Biochemist: The target is a plasmid stabilization system protein from Alteromonadaceae: MPVYRLTNAADEDLEKIIRYGIRHFGESSAIEFYEGLLSVLNAITNSPDQYPFAFTAHEKFQKAVYESYAVFFVQKPEYIEITRVLRKENYNQLLD

The starting design is an 88-residue minibinder: MTDLDKLIINALDKIKETGNEKLVEKFDNIVKEAKEAGLDNVLIKPVTGYITDVEAAPDKEEFKILAKLGFFMMYLRILVKDKREKEQ

Folding the sequences together gives this model.
Amino acid sequence: MPVYRLTNAADEDLEKIIRYGIRHFGESSAIEFYEGLLSVLNAITNSPDQYPFAFTAHEKFQKAVYESYAVFFVQKPEYIEITRVLRKENYNQLLD
Amino acid sequence: MTDLDKLIINALDKIKETGNEKLVEKFDNIVKEAKEAGLDNVLIKPVTGYITDVEAAPDKEEFKILAKLGFFMMYLRILVKDKREKEQ
Repeated sequence: MPVYRLTNAADEDLEKIIRYGIRHFGESSAIEFYEGLLSVLNAITNSPDQYPFAFTAHEKFQKAVYESYAVFFVQKPEYIEITRVLRKENYNQLLD
Repeated sequence: MTDLDKLIINALDKIKETGNEKLVEKFDNIVKEAKEAGLDNVLIKPVTGYITDVEAAPDKEEFKILAKLGFFMMYLRILVKDKREKEQ
């Protein structure tokens, strides 16, 4: 069963999301969000092919939605690479 | 050895029992960084909470316990970065 790994960019995305959540919704809500996000990451590793594909000029990747965020990932031979976690309104930068 | 150091060692031993060597390394590193940043007091509640949760919980609550630990390690990382930025 494959595992997942976060790129440095995805890890920084998470840090910003958690910081925002603690500041604006409180620690309890941020913990619940984080637990839900980890559940989505595990679901991706269990059945990665069920998620839609997307392309840039140079990359093929997949997307899973969690609340107002999109989790972007790429399947590697022995793991799932989580490349970004972005609010739906903000990921146009990734596609441009 | 301080009381906090004893709590950290207890928590680290419990993390080792999960068999996740990367989690052991991450916990050890963030605790060291937090201590270097003068955030010792911030460690007490999360570390104590983890120990209590592990000692009280059945195996099927492991995901929530580990997710909560992961959250607190991320929170500590945020606090360390914030403190370093204020000191610049």

How does it sit on the target?

Structural biologist: Everything I say about structures and binding comes from computation, not measurement. The binder's third helix lies against the target's helices. Its Phe63, Phe71, Met74, Tyr75 and Ile78 cover a largely hydrophobic surface, while its Arg77, Lys81 and Asp82 form salt bridges. Each variant is compared with its parent, the best design so far.

Biochemist: Binder Ile78 rests against target Glu15, Ile18 and Arg19. Does the I78V variant hold on more tightly?

Structural biologist: Seemingly not; its predicted grip loosens greatly, and no reliable pose emerges. Valine is only one carbon smaller, which suggests that this spot needs isoleucine's reach.

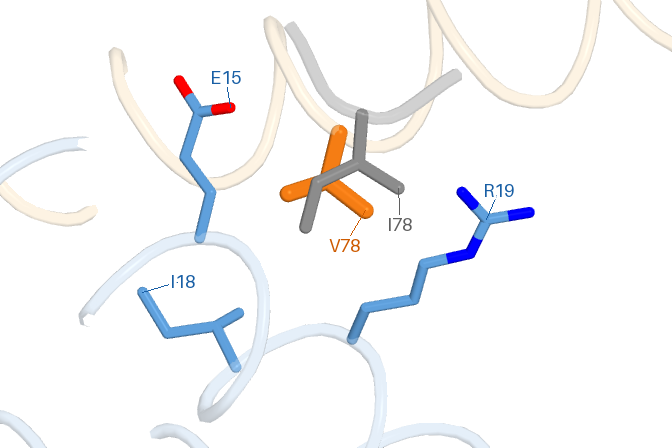
I78V beside target Glu15, Ile18 and Arg19, with the old side chain gray, the new one orange and target residues blue. Only one of the repeated predictions is pictured each time, with dashes for its possible hydrogen bonds; the discussion ignores those that don't recur across predictions.

Biochemist: In the same helix, Phe63 meets target Leu38 and Ser39, while Glu85 has no lasting contact. Does F63H/E85K hold on as well as the parent?

Structural biologist: No, it is predicted to hold on less well. Neither new residue keeps a target contact, so losing the phenyl ring's packing is the likely cost in this parent.

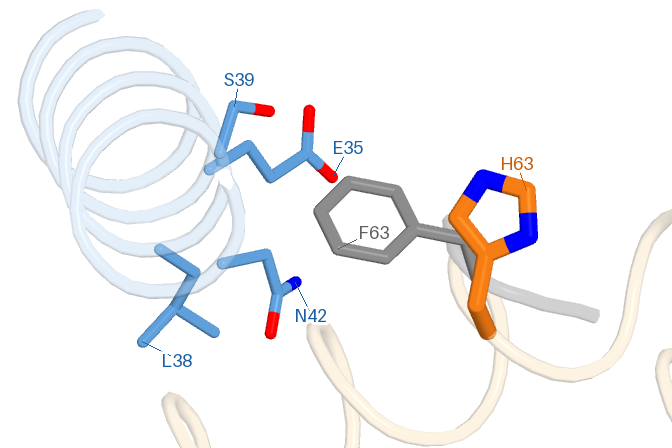
F63H with target Glu35, Leu38, Ser39 and Asn42.

Biochemist: Binder Arg77 pairs with target Asp11 and Glu15, next to the patch that binder Ile78 covers. How would R77Y/I78F change the interaction?

Structural biologist: It would be expected to weaken it sharply, leaving the pose uncertain. Tyrosine cannot form those salt bridges and phenylalanine may fit awkwardly, but I can't separate their effects.

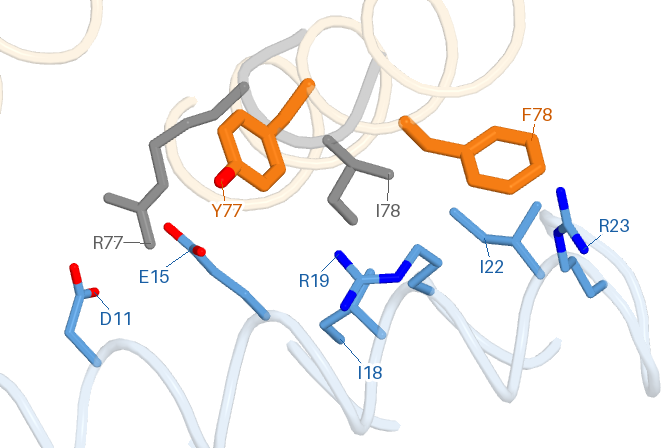
R77Y/I78F near target Asp11, Glu15, Ile18 and Arg19.

Biochemist: Lys64, also in the binder's third helix, only grazes target Glu35. Would K64N be a step backward?

Structural biologist: Yes, modelled binding worsens. Asn64 makes no persistent contact. Even a loosely placed lysine may offer useful attraction to that glutamate.

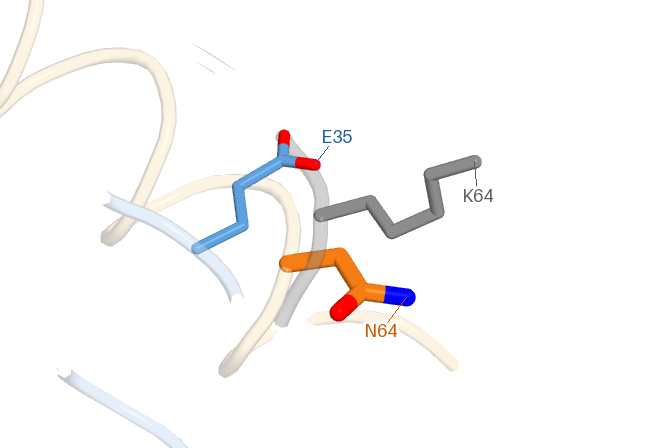
K64N beside target Glu35.

Biochemist: Binder Met74 lies against target Leu14, Glu15 and Ile18, sharing the last two with binder Ile78. Does M74V/I78A grip more tightly?

Structural biologist: Apparently not; computed binding falls steeply, with no dependable pose. Shortening side chains on neighbouring helical turns probably strips away packing around target Ile18.

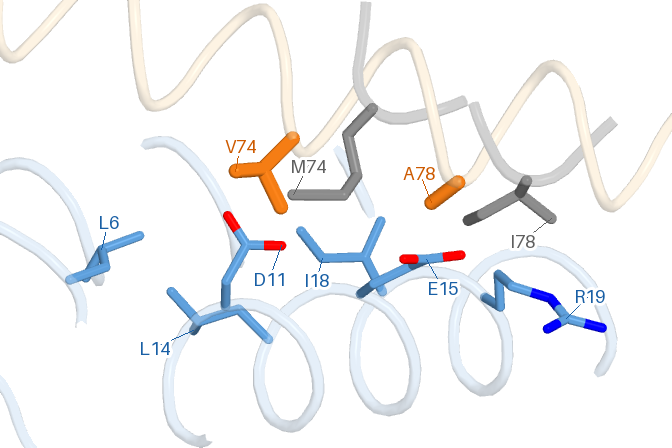
M74V/I78A with target Leu14, Glu15, Ile18 and Arg19.

Biochemist: K64Y/A67M/M74D replaces that lysine and methionine along with binder Ala67, which brushes target Tyr34, Glu35 and Leu38. Does it hold on as well as before?

Structural biologist: No, far less well in the prediction, and its placement is unresolved. Putting aspartate beside hydrophobic residues and target Glu15 looks costly, though the two bulky replacements could contribute.

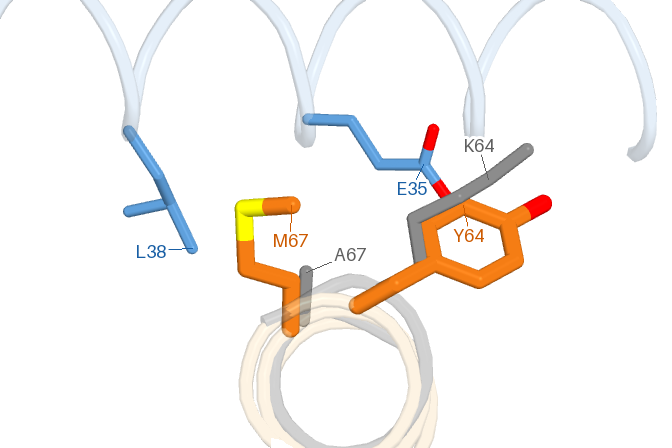
K64Y and A67M near target Glu35 and Leu38, with the variant laid onto the parent's pose.

Biochemist: How would F63V/M74N/I78D change things? Those binder positions cover target Leu38 at one end and Ile18 at the other.

Structural biologist: It would greatly weaken predicted binding. There is no trustworthy pose to inspect, but shrinking one hydrophobic side chain and making two others polar plausibly removes much of the helix's oily face.

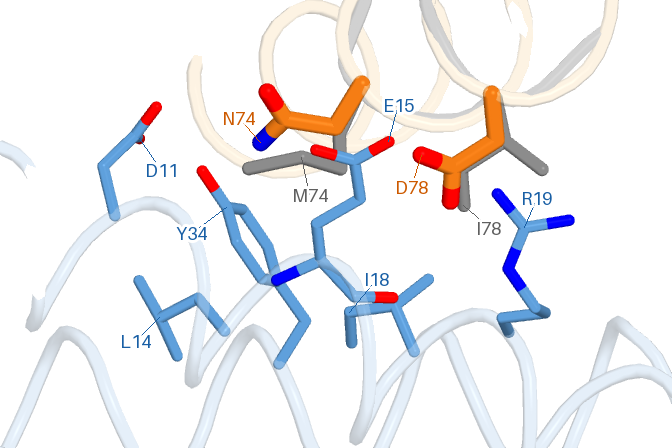
M74N and I78D near target Leu14, Glu15, Ile18 and Arg19, with the variant laid onto the parent's pose.

Biochemist: Binder Lys45 sits in a loop and has no regular target partner. Would K45D set the binder back?

Structural biologist: No, it is a large predicted step forward, and this becomes the parent. Asp45 has no stable contact either, but binder Lys26 now forms a salt bridge with target Glu27. Binder Tyr50 settles against target Leu6 and hydrogen-bonds to target Asp11, and binder Lys22 no longer sits near the like-charged target Arg5. The charge reversal may act indirectly, by changing how the loop and second helix meet the target.

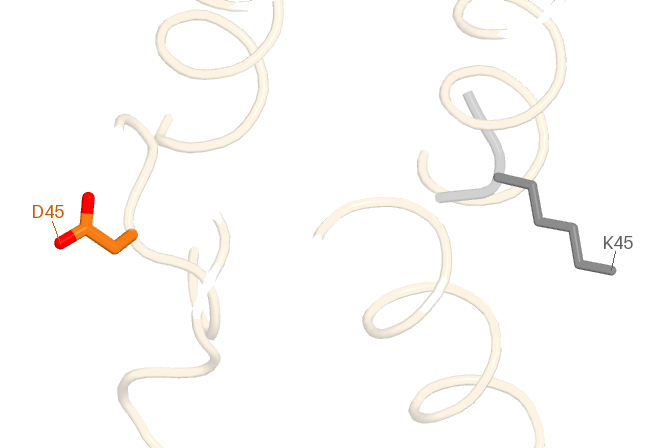
K45D, with the old binder laid onto the new pose and no target residue close enough to draw.

Biochemist: Ala57 is another binder loop residue without a steady partner. Does A57L tighten the hold?

Structural biologist: Seemingly not; the modelled grip stays similar. Leu57 just skims target Asn46, probably burying too little surface to matter, and it is not kept.

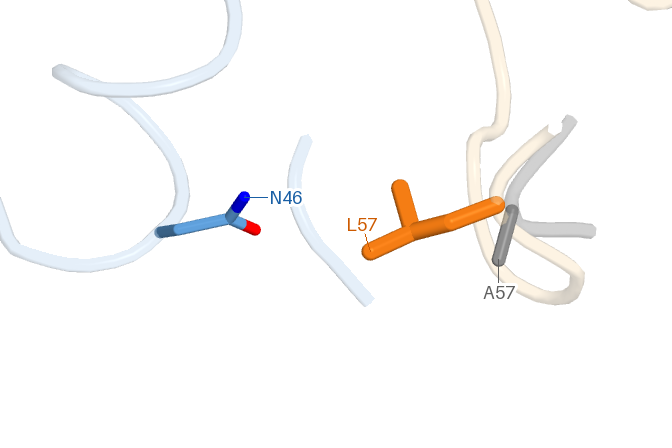
A57L beside target Asn46.

Biochemist: Binder Phe63 now touches target Glu35, Leu38 and Ser39, while Met73 and Glu85 in the same helix lack lasting contacts. Does F63H/M73Y/E85K hold on as well as the parent?

Structural biologist: Yes, and it is predicted to do better, so all three carry forward. His63 preserves that packing and hydrogen-bonds to target Ser39 and the backbone of target Glu35. Tyr73 and Lys85 stay unengaged, while binder Asp53 picks up target Met1. Histidine's polar ring may suit this partly polar site. However, F63H/E85K fared worse earlier, so the difference could lie in K45D, M73Y or both.

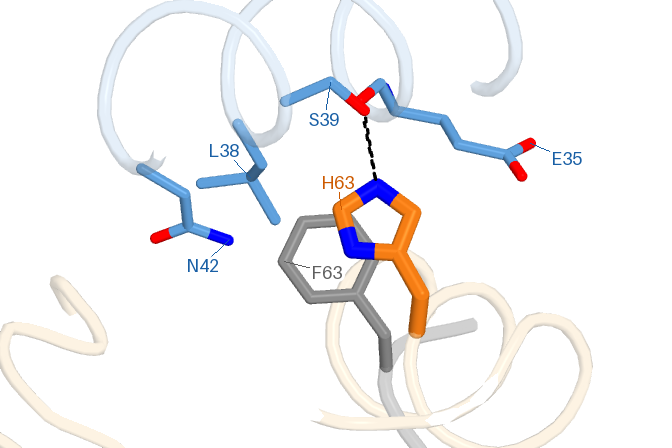
F63H among target Glu35, Leu38, Ser39 and Asn42.

Biochemist: In the binder's loop, Ile51 makes a backbone hydrogen bond to target Tyr4, and Thr52 leans on target Val3. Binder Leu66, in the third helix, grazes target Leu38. What would I51W/T52I/L66Y do to the interaction?

Structural biologist: It would weaken it, as modelled. Trp51 reaches target Leu38 but loses the hydrogen bond, Ile52 only brushes target Val3 and Tyr4, and Tyr66 has no steady partner. Binder Val54 gains target Thr45, which apparently cannot offset a looser attachment to the target's strand.

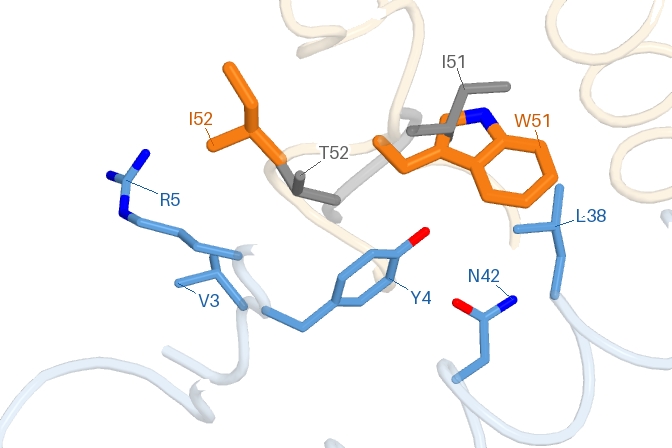
I51W and T52I near target Val3, Tyr4 and Leu38.

Biochemist: L66Y/R77L alters that light contact with target Leu38 and replaces the arginine that pairs with target Asp11 and Glu15. Is that a step backward?

Structural biologist: Yes, predicted binding worsens greatly, and no convincing pose remains. Losing the salt bridges is a likely cause, though neither variant that replaces Arg77 changes it alone.

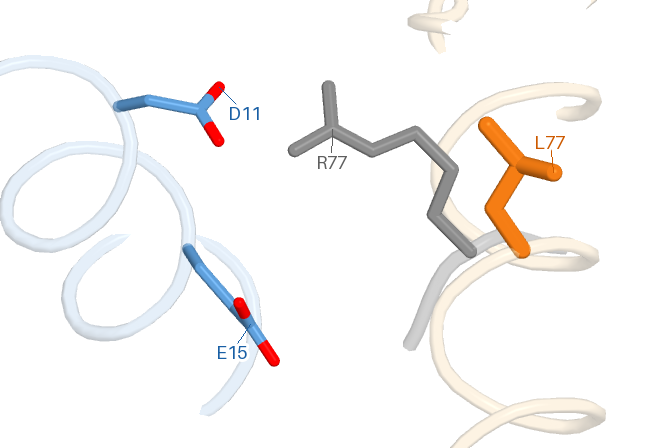
R77L with target Asp11 and Glu15.

Biochemist: Neither binder Pro58, in the loop, nor Leu79, in the third helix, consistently touches the target. Does P58K/L79E hold on more tightly?

Structural biologist: Seemingly yes; computed binding improves, and both join the parent. Neither new residue engages the target, but binder Val54 gains packing against target Pro2, Tyr4 and Asn42, while binder Asp53 lets go of target Met1. Removing proline might let the loop resettle, though L79E could matter as well.

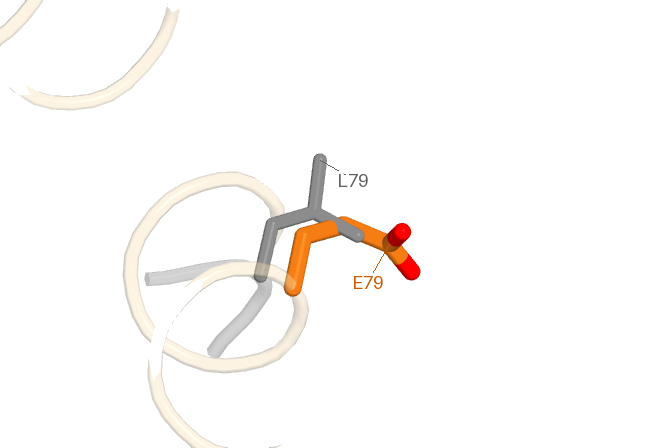
L79E, with no target residue close enough to draw.

Biochemist: Binder Phe71 nestles among target Ile18, Ile22, Glu27, Ala30, Ile31 and Tyr34. Does F71V keep as good a hold?

Structural biologist: No, it is expected to hold less well. Val71 retains target Ala30, Ile31 and Tyr34 but loses the rest. Loop contacts also rearrange, and binder His63 loses its hydrogen bond to the target backbone. Valine seems too small to span this hydrophobic patch.

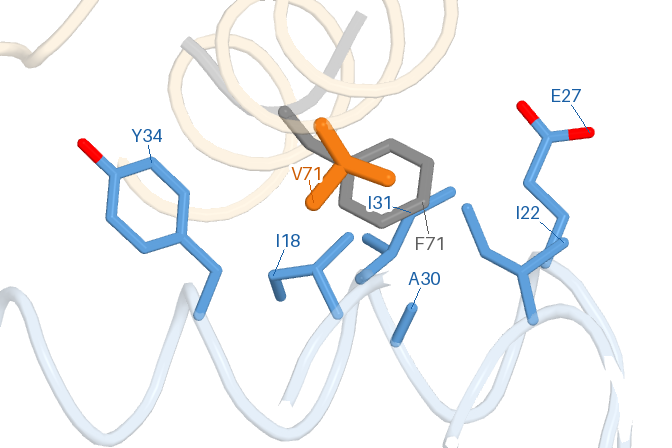
F71V among target Ile18, Ile22, Glu27, Ala30, Ile31 and Tyr34.

Biochemist: F71W/K81N changes that same ring along with binder Lys81, which lies against target Glu15 and forms a salt bridge with it. How would the interaction respond?

Structural biologist: It would weaken, according to the prediction. Trp71 keeps most of the patch but misses target Ile18, and Asn81 offers target Glu15 a hydrogen bond in place of the salt bridge. Either the ring's shape or the lost charge could be responsible.

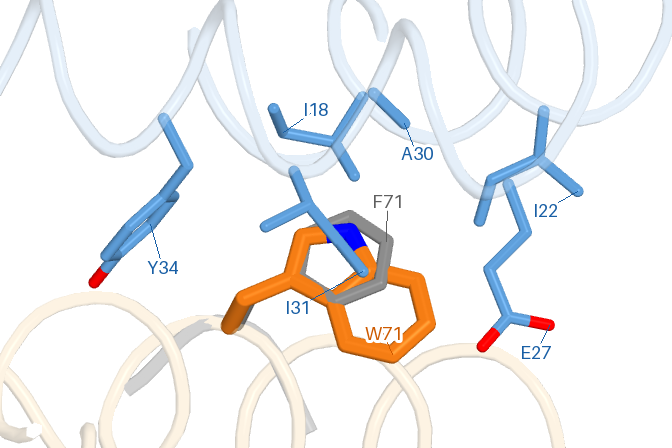
F71W among target Ile18, Ile22, Glu27, Ala30, Ile31 and Tyr34.

Biochemist: Along the binder's third helix, Glu62 has no regular contact, Ala67 now rests on target Glu35, and Gly70 skims target Tyr34. Would E62K/A67S/G70I lose ground?

Structural biologist: Yes, a great deal in predicted binding, and the pose shifts. Lys62 stays unengaged, Ser67 meets target Leu38, and Ile70 presses on target Tyr4, Tyr34 and Leu38. Binder Tyr50 loses target Leu6 and Asp11, and binder Lys26 trades target Glu27 for Asp11. Bulk where glycine allowed a close approach may displace the binder, though the substitutions aren't separated here.

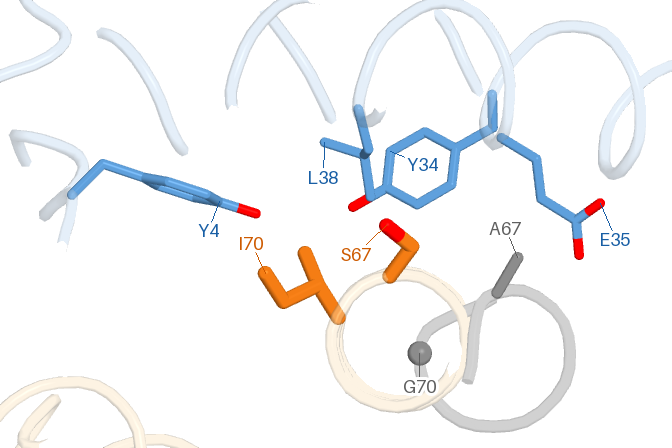
A67S and G70I near target Tyr4, Tyr34, Glu35 and Leu38.

Biochemist: Binder Ile78 still sits against target Glu15, Ile18 and Arg19. Does I78F alone give a tighter grip?

Structural biologist: It seems not; the modelled grip loosens. Phe78 keeps those partners and adds a backbone hydrogen bond to target Arg19. However, binder Met74 swaps target Glu15 for Tyr34, binder Arg77 loses its salt bridge to target Glu15, and binder Thr52 leaves target Tyr4. The larger ring probably disturbs its neighbours.

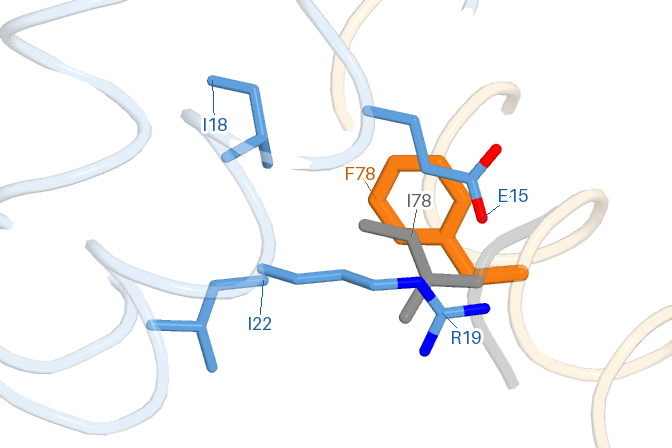
I78F beside target Glu15, Ile18, Arg19 and Ile22.

Biochemist: Which design comes out best overall?

Structural biologist: The one carrying K45D/P58K/F63H/M73Y/L79E/E85K. Its interface is confidently modelled, and it is predicted to bind far better than the start: MTDLDKLIINALDKIKETGNEKLVEKFDNIVKEAKEAGLDNVLIDPVTGYITDVEAAKDKEEHKILAKLGFFYMYLRIEVKDKRKKEQ

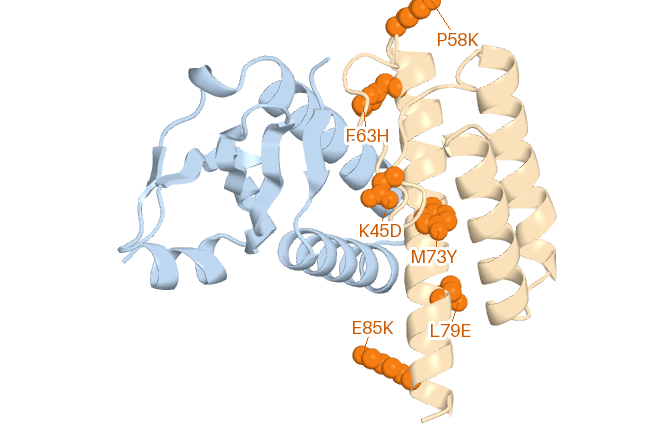
The final complex, with the target pale blue, the binder pale orange and side chains that differ from the start as orange spheres.

Biochemist: So what does this target want from a binder?

Structural biologist: The predictions favor a helix with closely fitted hydrophobic side chains: Phe71 spanning the target patch from Ile18 to Tyr34, and Met74 and Ile78 around target Ile18. They also favor complementary charges alongside, with binder Arg77 facing target Asp11 and Glu15, Lys81 facing target Glu15, Asp82 facing target Arg19 and Arg23, Lys26 facing target Glu27, and Lys64 near target Glu35. Binder His63 suits the site around target Ser39, at least in the final background.

The binder's loop extends the interface, with Tyr50 on target Leu6 and Asp11, and Ile51, Thr52 and Val54 around target Tyr4. Most retained substitutions make no steady contact themselves, so positions outside the interface deserve attention too. The predictions argue against resizing Ile78, shrinking Phe71 or swapping Lys64 for asparagine. Less certainly, because those substitutions came in groups, they also discourage removing the charges facing target Glu15, making Met74 small or polar, and adding bulk at Ile51 or Gly70.